A minibinder for ribosomal protein eL20

The site on large ribosomal subunit protein eL20 from Staphylothermus marinus poses a problem of mixed chemistry. Its strands expose a tryptophan and aliphatic side chains right beside lysine and arginine, and a neighboring loop offers both rings and backbone polar groups. A helical binder has to cover the nonpolar surface while leaving the polar groups with partners or water.

Target sequence: MSEIKIYRVEGVMLLSHDRFPVWQKFTKEVRALNKEQAIEYVYSVLGSNHKLRRKHIRITKIEEITLSEVRDRRIVALARLERFVKL

Starting binder, 70 residues: HESKEEARAKIVAETRAEIEANEMSSAVFERLLDRINARAKSWGERYGPSKDDQLELLLAMLDILLAKAQ

All structures and binding outcomes here come from computer modelling, not from measurement. The binder meets the target with its second and third helices. Each variant is made from, and compared with, the best design so far, called the template.

The first variant changes L to M at position 62, in helix 3, where the leucine lies against target V12, W23 and R58. Predicted binding is greatly improved, and M62 enters the template. The methionine touches target V12 and W23. Further along the helix, binder K51 and L55 reach target P21, and K51 hydrogen bonds to the backbone of target D18. The unbranched, flexible side chain probably fits beside the tryptophan in a way that lets the whole helix settle.

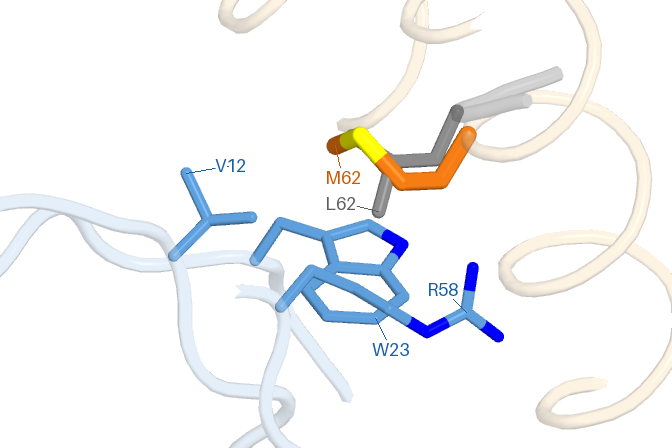
L to M at position 62 with target V12, W23 and R58, showing the old side chain in gray, the new one in orange and target residues in blue. The close-ups each come from a single predicted structure, whose polar contacts are dashed; the text follows the consensus of the predictions, so the two can differ.

The next variant combines E to W at position 30 with L to Y at position 59. Binder E30, in helix 2, forms a salt bridge with target K25, while L59, in helix 3, contacts target L14 and W23. The variant ranks worse and is set aside. The tryptophan rests on target V12 and K25 without a charge pair, the tyrosine keeps the leucine's partners, and binder N37, K51 and L58 each lose an interaction. The larger rings may disturb the seating of the helices, though neither is tested alone.

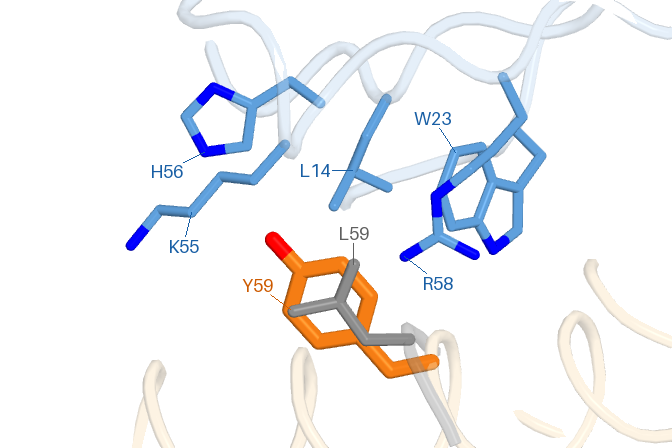
L to Y at position 59, with target L14, W23, K55, H56 and R58.

K to F at position 51 comes together with M to E at position 62. The lysine meets the target loop at D18 and P21, and the methionine covers target V12 and W23. Computed binding goes down sharply, so the template stands. The model cannot place this binder reliably, leaving no new contacts to read. Burying a carboxylate against nonpolar side chains is a plausible cost, but losing the lysine may matter too.

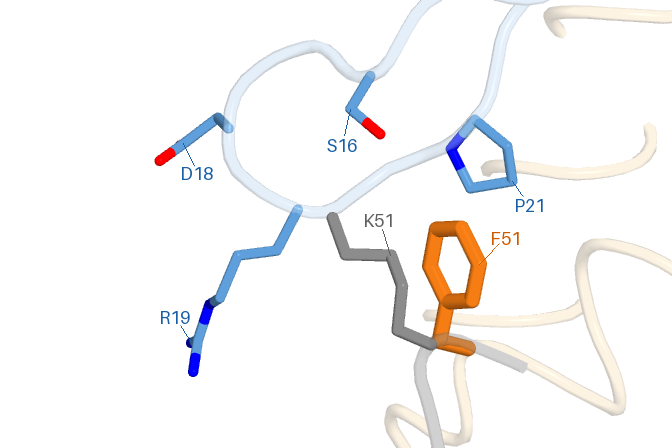
K to F at position 51, with target S16, D18, R19 and P21.

Another variant carries E to N at position 30, the partner of target K25, and D to E at position 53, which has no consistent target contact. Predicted binding is essentially unchanged, and neither mutation is kept. The asparagine hydrogen bonds to target K25, while binder E53 still finds no steady partner. A neutral polar group seems able to stand in for the salt bridge.

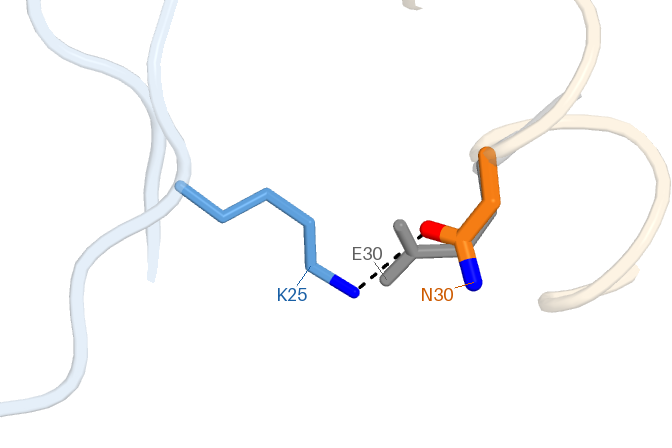
E to N at position 30, with target K25.

In helix 3, Q to Y at position 54 is paired with L to M at position 58. The glutamine touches target P21. The leucine sits among target L14, P21 and W23 and shares a backbone hydrogen bond with W23. Predicted affinity decreases, and the pair is dropped. The tyrosine adds target F20 and a hydrogen bond to the P21 backbone, and the methionine trades target P21 for V22. Meanwhile binder K51 loses its hold on target D18 and P21, and binder L59 leaves target L14. These losses may outweigh the gains, but either mutation could cause them.

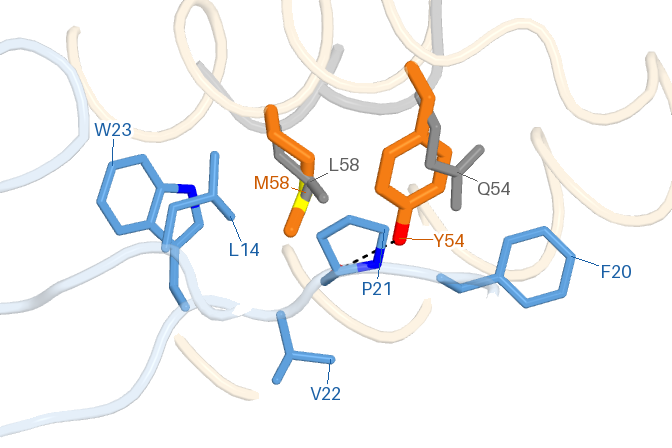
Q to Y at position 54 and L to M at position 58, with target L14, F20, P21, V22 and W23.

Next come L to Q at position 59 and L to M at position 66. The first leucine contacts target L14 and W23, and the second leans on target R58. This variant ranks slightly better, and both mutations join the template. The glutamine keeps target L14 and hydrogen bonds to the backbone of target K55. The methionine spans target R58 and T60, and binder F29 now reaches T60 as well. The small gain may come from the wider coverage, the hydrogen bond, or both.

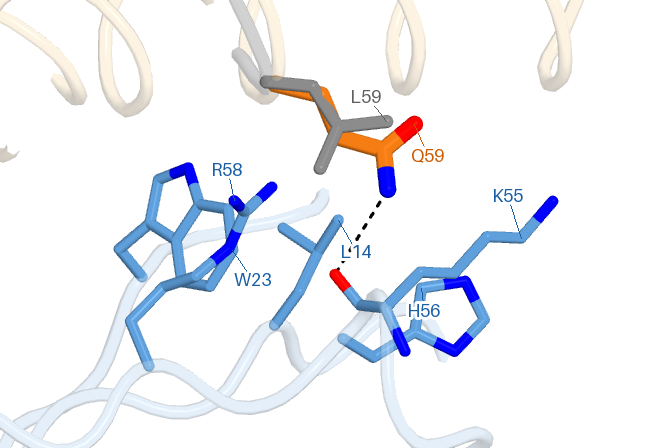
L to Q at position 59, with target L14, W23, K55, H56 and R58.

A single mutation, L to W at position 58, replaces the leucine nestled among target L14, P21 and W23. Predicted binding is greatly reduced, and the leucine stays. No dependable bound arrangement emerges. The likely explanation is that an indole is too large for a space bounded by these target side chains.

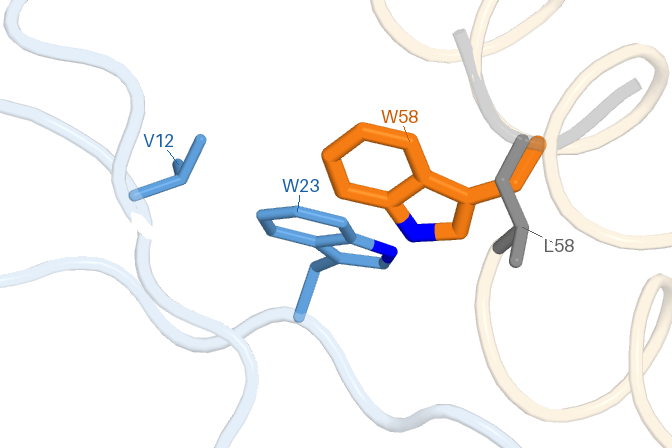
L to W at position 58, with the old binder laid onto the new pose and target V12 and W23 drawn.

E to D at position 30 shortens the acid paired with target K25, while Q to I at position 59 replaces the residue that meets target L14 and the K55 backbone. Computed binding holds level, and the template is retained. The aspartate preserves the salt bridge, and the isoleucine touches target L14 without the hydrogen bond. That bond therefore looks dispensable, unless the two mutations offset each other.

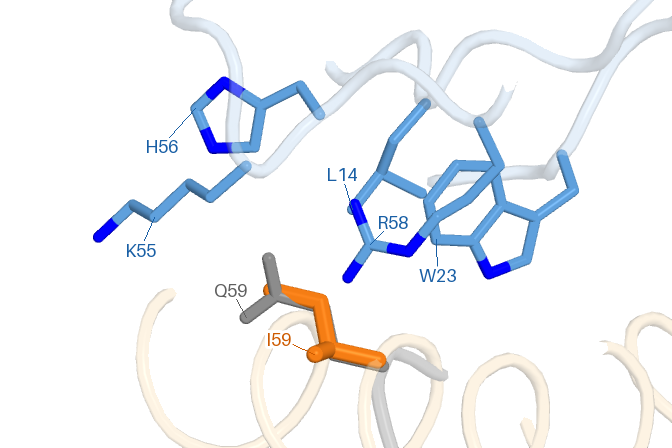
Q to I at position 59, with target L14, W23, K55, H56 and R58.

In helix 2, L to R at position 33 replaces a leucine lying on target V12 and W23. The variant ranks about the same and is not carried forward. The arginine keeps only target W23, and binder F29 also loses target V12. The arginine's aliphatic stem may partly substitute for leucine, but the contacts do not explain why the losses cost so little.

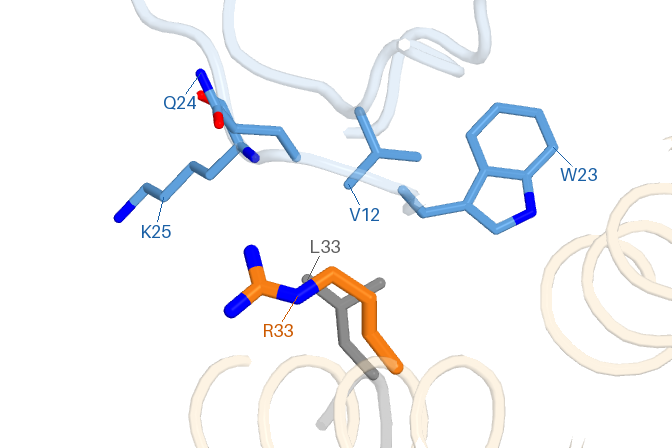
L to R at position 33, with target V12, W23, Q24 and K25.

M to L at position 62 is combined with M to A at position 66. The first methionine covers target V12 and W23, the second target R58 and T60. Predicted affinity decreases steeply, so both methionines remain. The leucine still meets target V12 and W23, but the alanine only grazes target R58, and binder F29 loses target T60. The isolated comparison at position 62 suggests that leucine accounts for much of the drop, and the uncovered surface near position 66 may add to it.

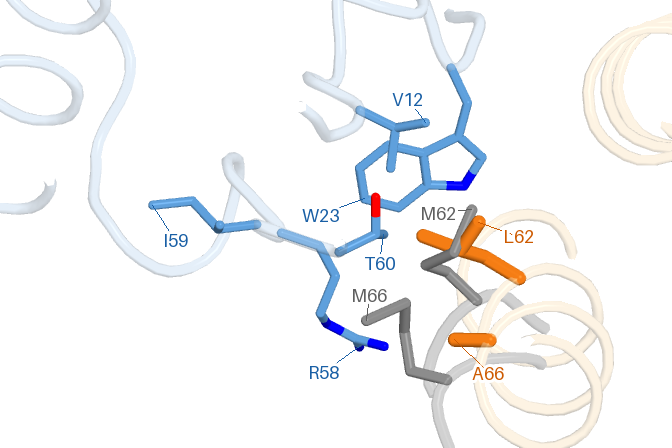
M to L at position 62 and M to A at position 66, with target V12, W23, R58, I59 and T60.

The following variant joins E to D at position 30, opposite target K25, with L to M at position 55, where the leucine touches target L14 and P21. Computed binding goes up slightly, and this becomes the template. The salt bridge persists, and the methionine extends to target S16 and H56 while keeping the leucine's partners. Binder L33 also gains target K25. Since aspartate at position 30 appeared earlier in a neutral variant, the methionine's reach is the likelier source of the gain, although it is not isolated.

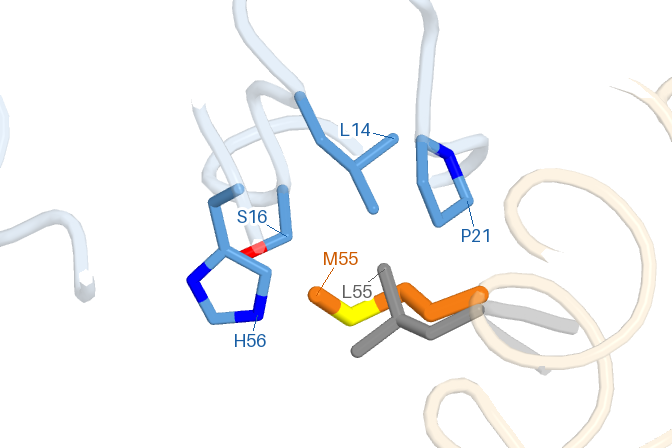
L to M at position 55, with target L14, S16, P21 and H56.

F to H at position 29 accompanies M to L at position 62. In this template the phenylalanine contacts target V12 and T60, and the methionine contacts target V12, W23 and R58. Predicted binding is reduced, and neither mutation is adopted. The more polar histidine makes no lasting target contact, whereas the leucine has the same partners as the methionine. Both lost nonpolar cover at position 29 and a poorer shape at position 62 could contribute.

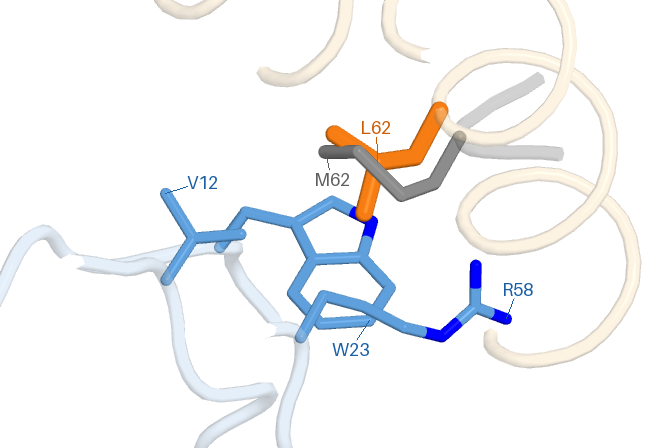
M to L at position 62, with target V12, W23 and R58.

Another pairing is L to F at position 33 with Q to N at position 59. The leucine touches target V12, W23 and K25, and the glutamine meets target L14 and the K55 backbone. It ranks worse, leaving the template as it is. The phenylalanine adds target Q24, but binder F29 loses target V12 and binder K41 loses target F20. The shorter asparagine gives up the glutamine's contacts for a hydrogen bond to target R58. A rigid ring may shift helix 2, though the amide could equally be responsible.

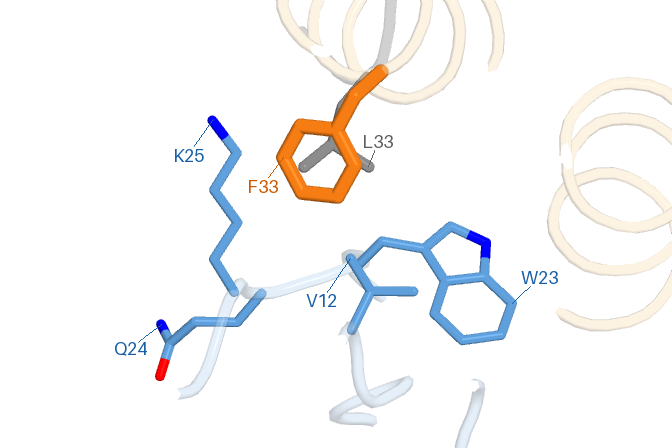
L to F at position 33, with target V12, W23, Q24 and K25.

The same residues, with the same starting contacts, then change from L to T at position 33 and from Q to E at position 59. Predicted affinity hardly moves, and the template is kept. The threonine only brushes target V12 and W23, while the glutamate lies against target H56 and hydrogen bonds to it. Both positions appear fairly tolerant, although the new bond might be compensating for lost packing.

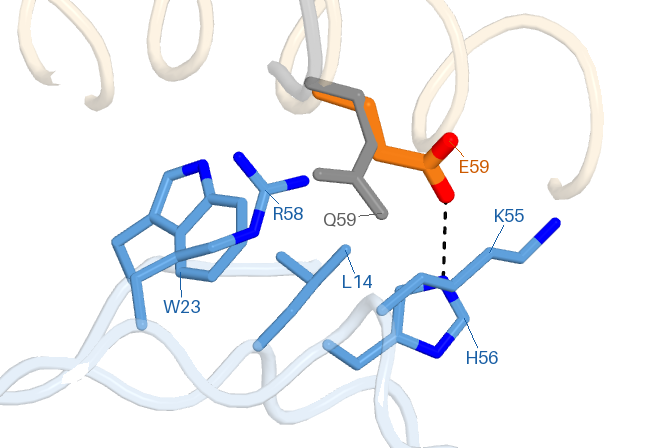
Q to E at position 59, with target L14, W23, K55, H56 and R58.

Q to I at position 54 alters the residue beside target P21 on its own. Predicted binding is about unchanged, so the glutamine stays. The isoleucine touches target F20 as well as P21, and binder G44 and K51 pick up target R19, while K51 stops resting against target S16. Contacts with the loop seem to rearrange without net benefit.

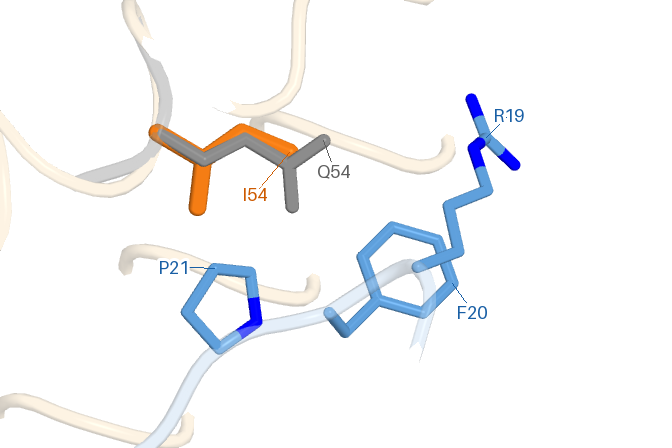
Q to I at position 54, with target R19, F20 and P21.

Q to M at position 54 is tried with M to L at position 62, replacing the glutamine by target P21 and the methionine on target V12, W23 and R58. Computed binding goes down, and the variant is discarded. Both new side chains keep the old partners, but binder L33, K51 and M66 lose packing against target K25, S16 and R58, respectively. Leucine at position 62 is the likelier cause, given how it compares with methionine in isolation.

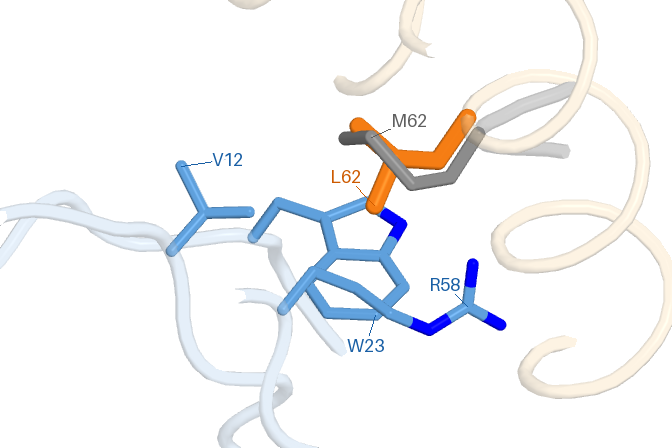
M to L at position 62, shown against target V12, W23 and R58.

The best design overall is the template carrying E to D at position 30, L to Q at position 59, and L to M at positions 55, 62 and 66. It ranks far better than the start, and its interface is predicted with confidence.

Final binder: HESKEEARAKIVAETRAEIEANEMSSAVFDRLLDRINARAKSWGERYGPSKDDQMELLQAMMDILMAKAQ

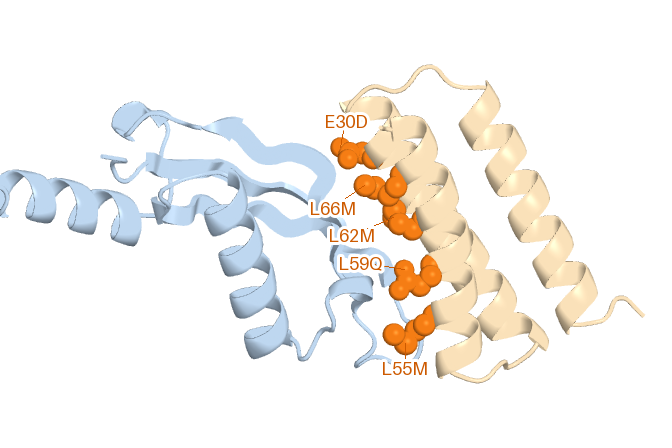
The whole final complex, with the target in pale blue, the binder in pale orange and side chains that differ from the start as orange spheres.

The predictions favor a binder that covers target V12, L14, P21 and W23 with medium-sized nonpolar side chains from helix 3. The clearest preference is methionine at binder position 62, where leucine reaches much the same residues yet ranks far lower. Leucine is the best residue tried at position 58. Methionines at positions 55 and 66 extend the cover toward target H56 and T60, each as part of a slightly favorable pair. From helix 2, binder F29 and L33 complete the patch over target V12.

Around this core, the favored model places binder D30 and D63 against target K25 and R58, and binder N37 and K51 hydrogen bond to the target backbone, although N37 and D63 are never varied. Binder position 30 accepts an acid or asparagine, and positions 33, 54 and 59 each accept both polar and aliphatic residues. The predictions argue most directly against tryptophan at position 58 and leucine at position 62. With less certainty, because the mutations come in pairs, they also disfavor an acid at 62, alanine at 66, histidine at 29, and aromatic rings at 30, 33, 51, 54 or 59.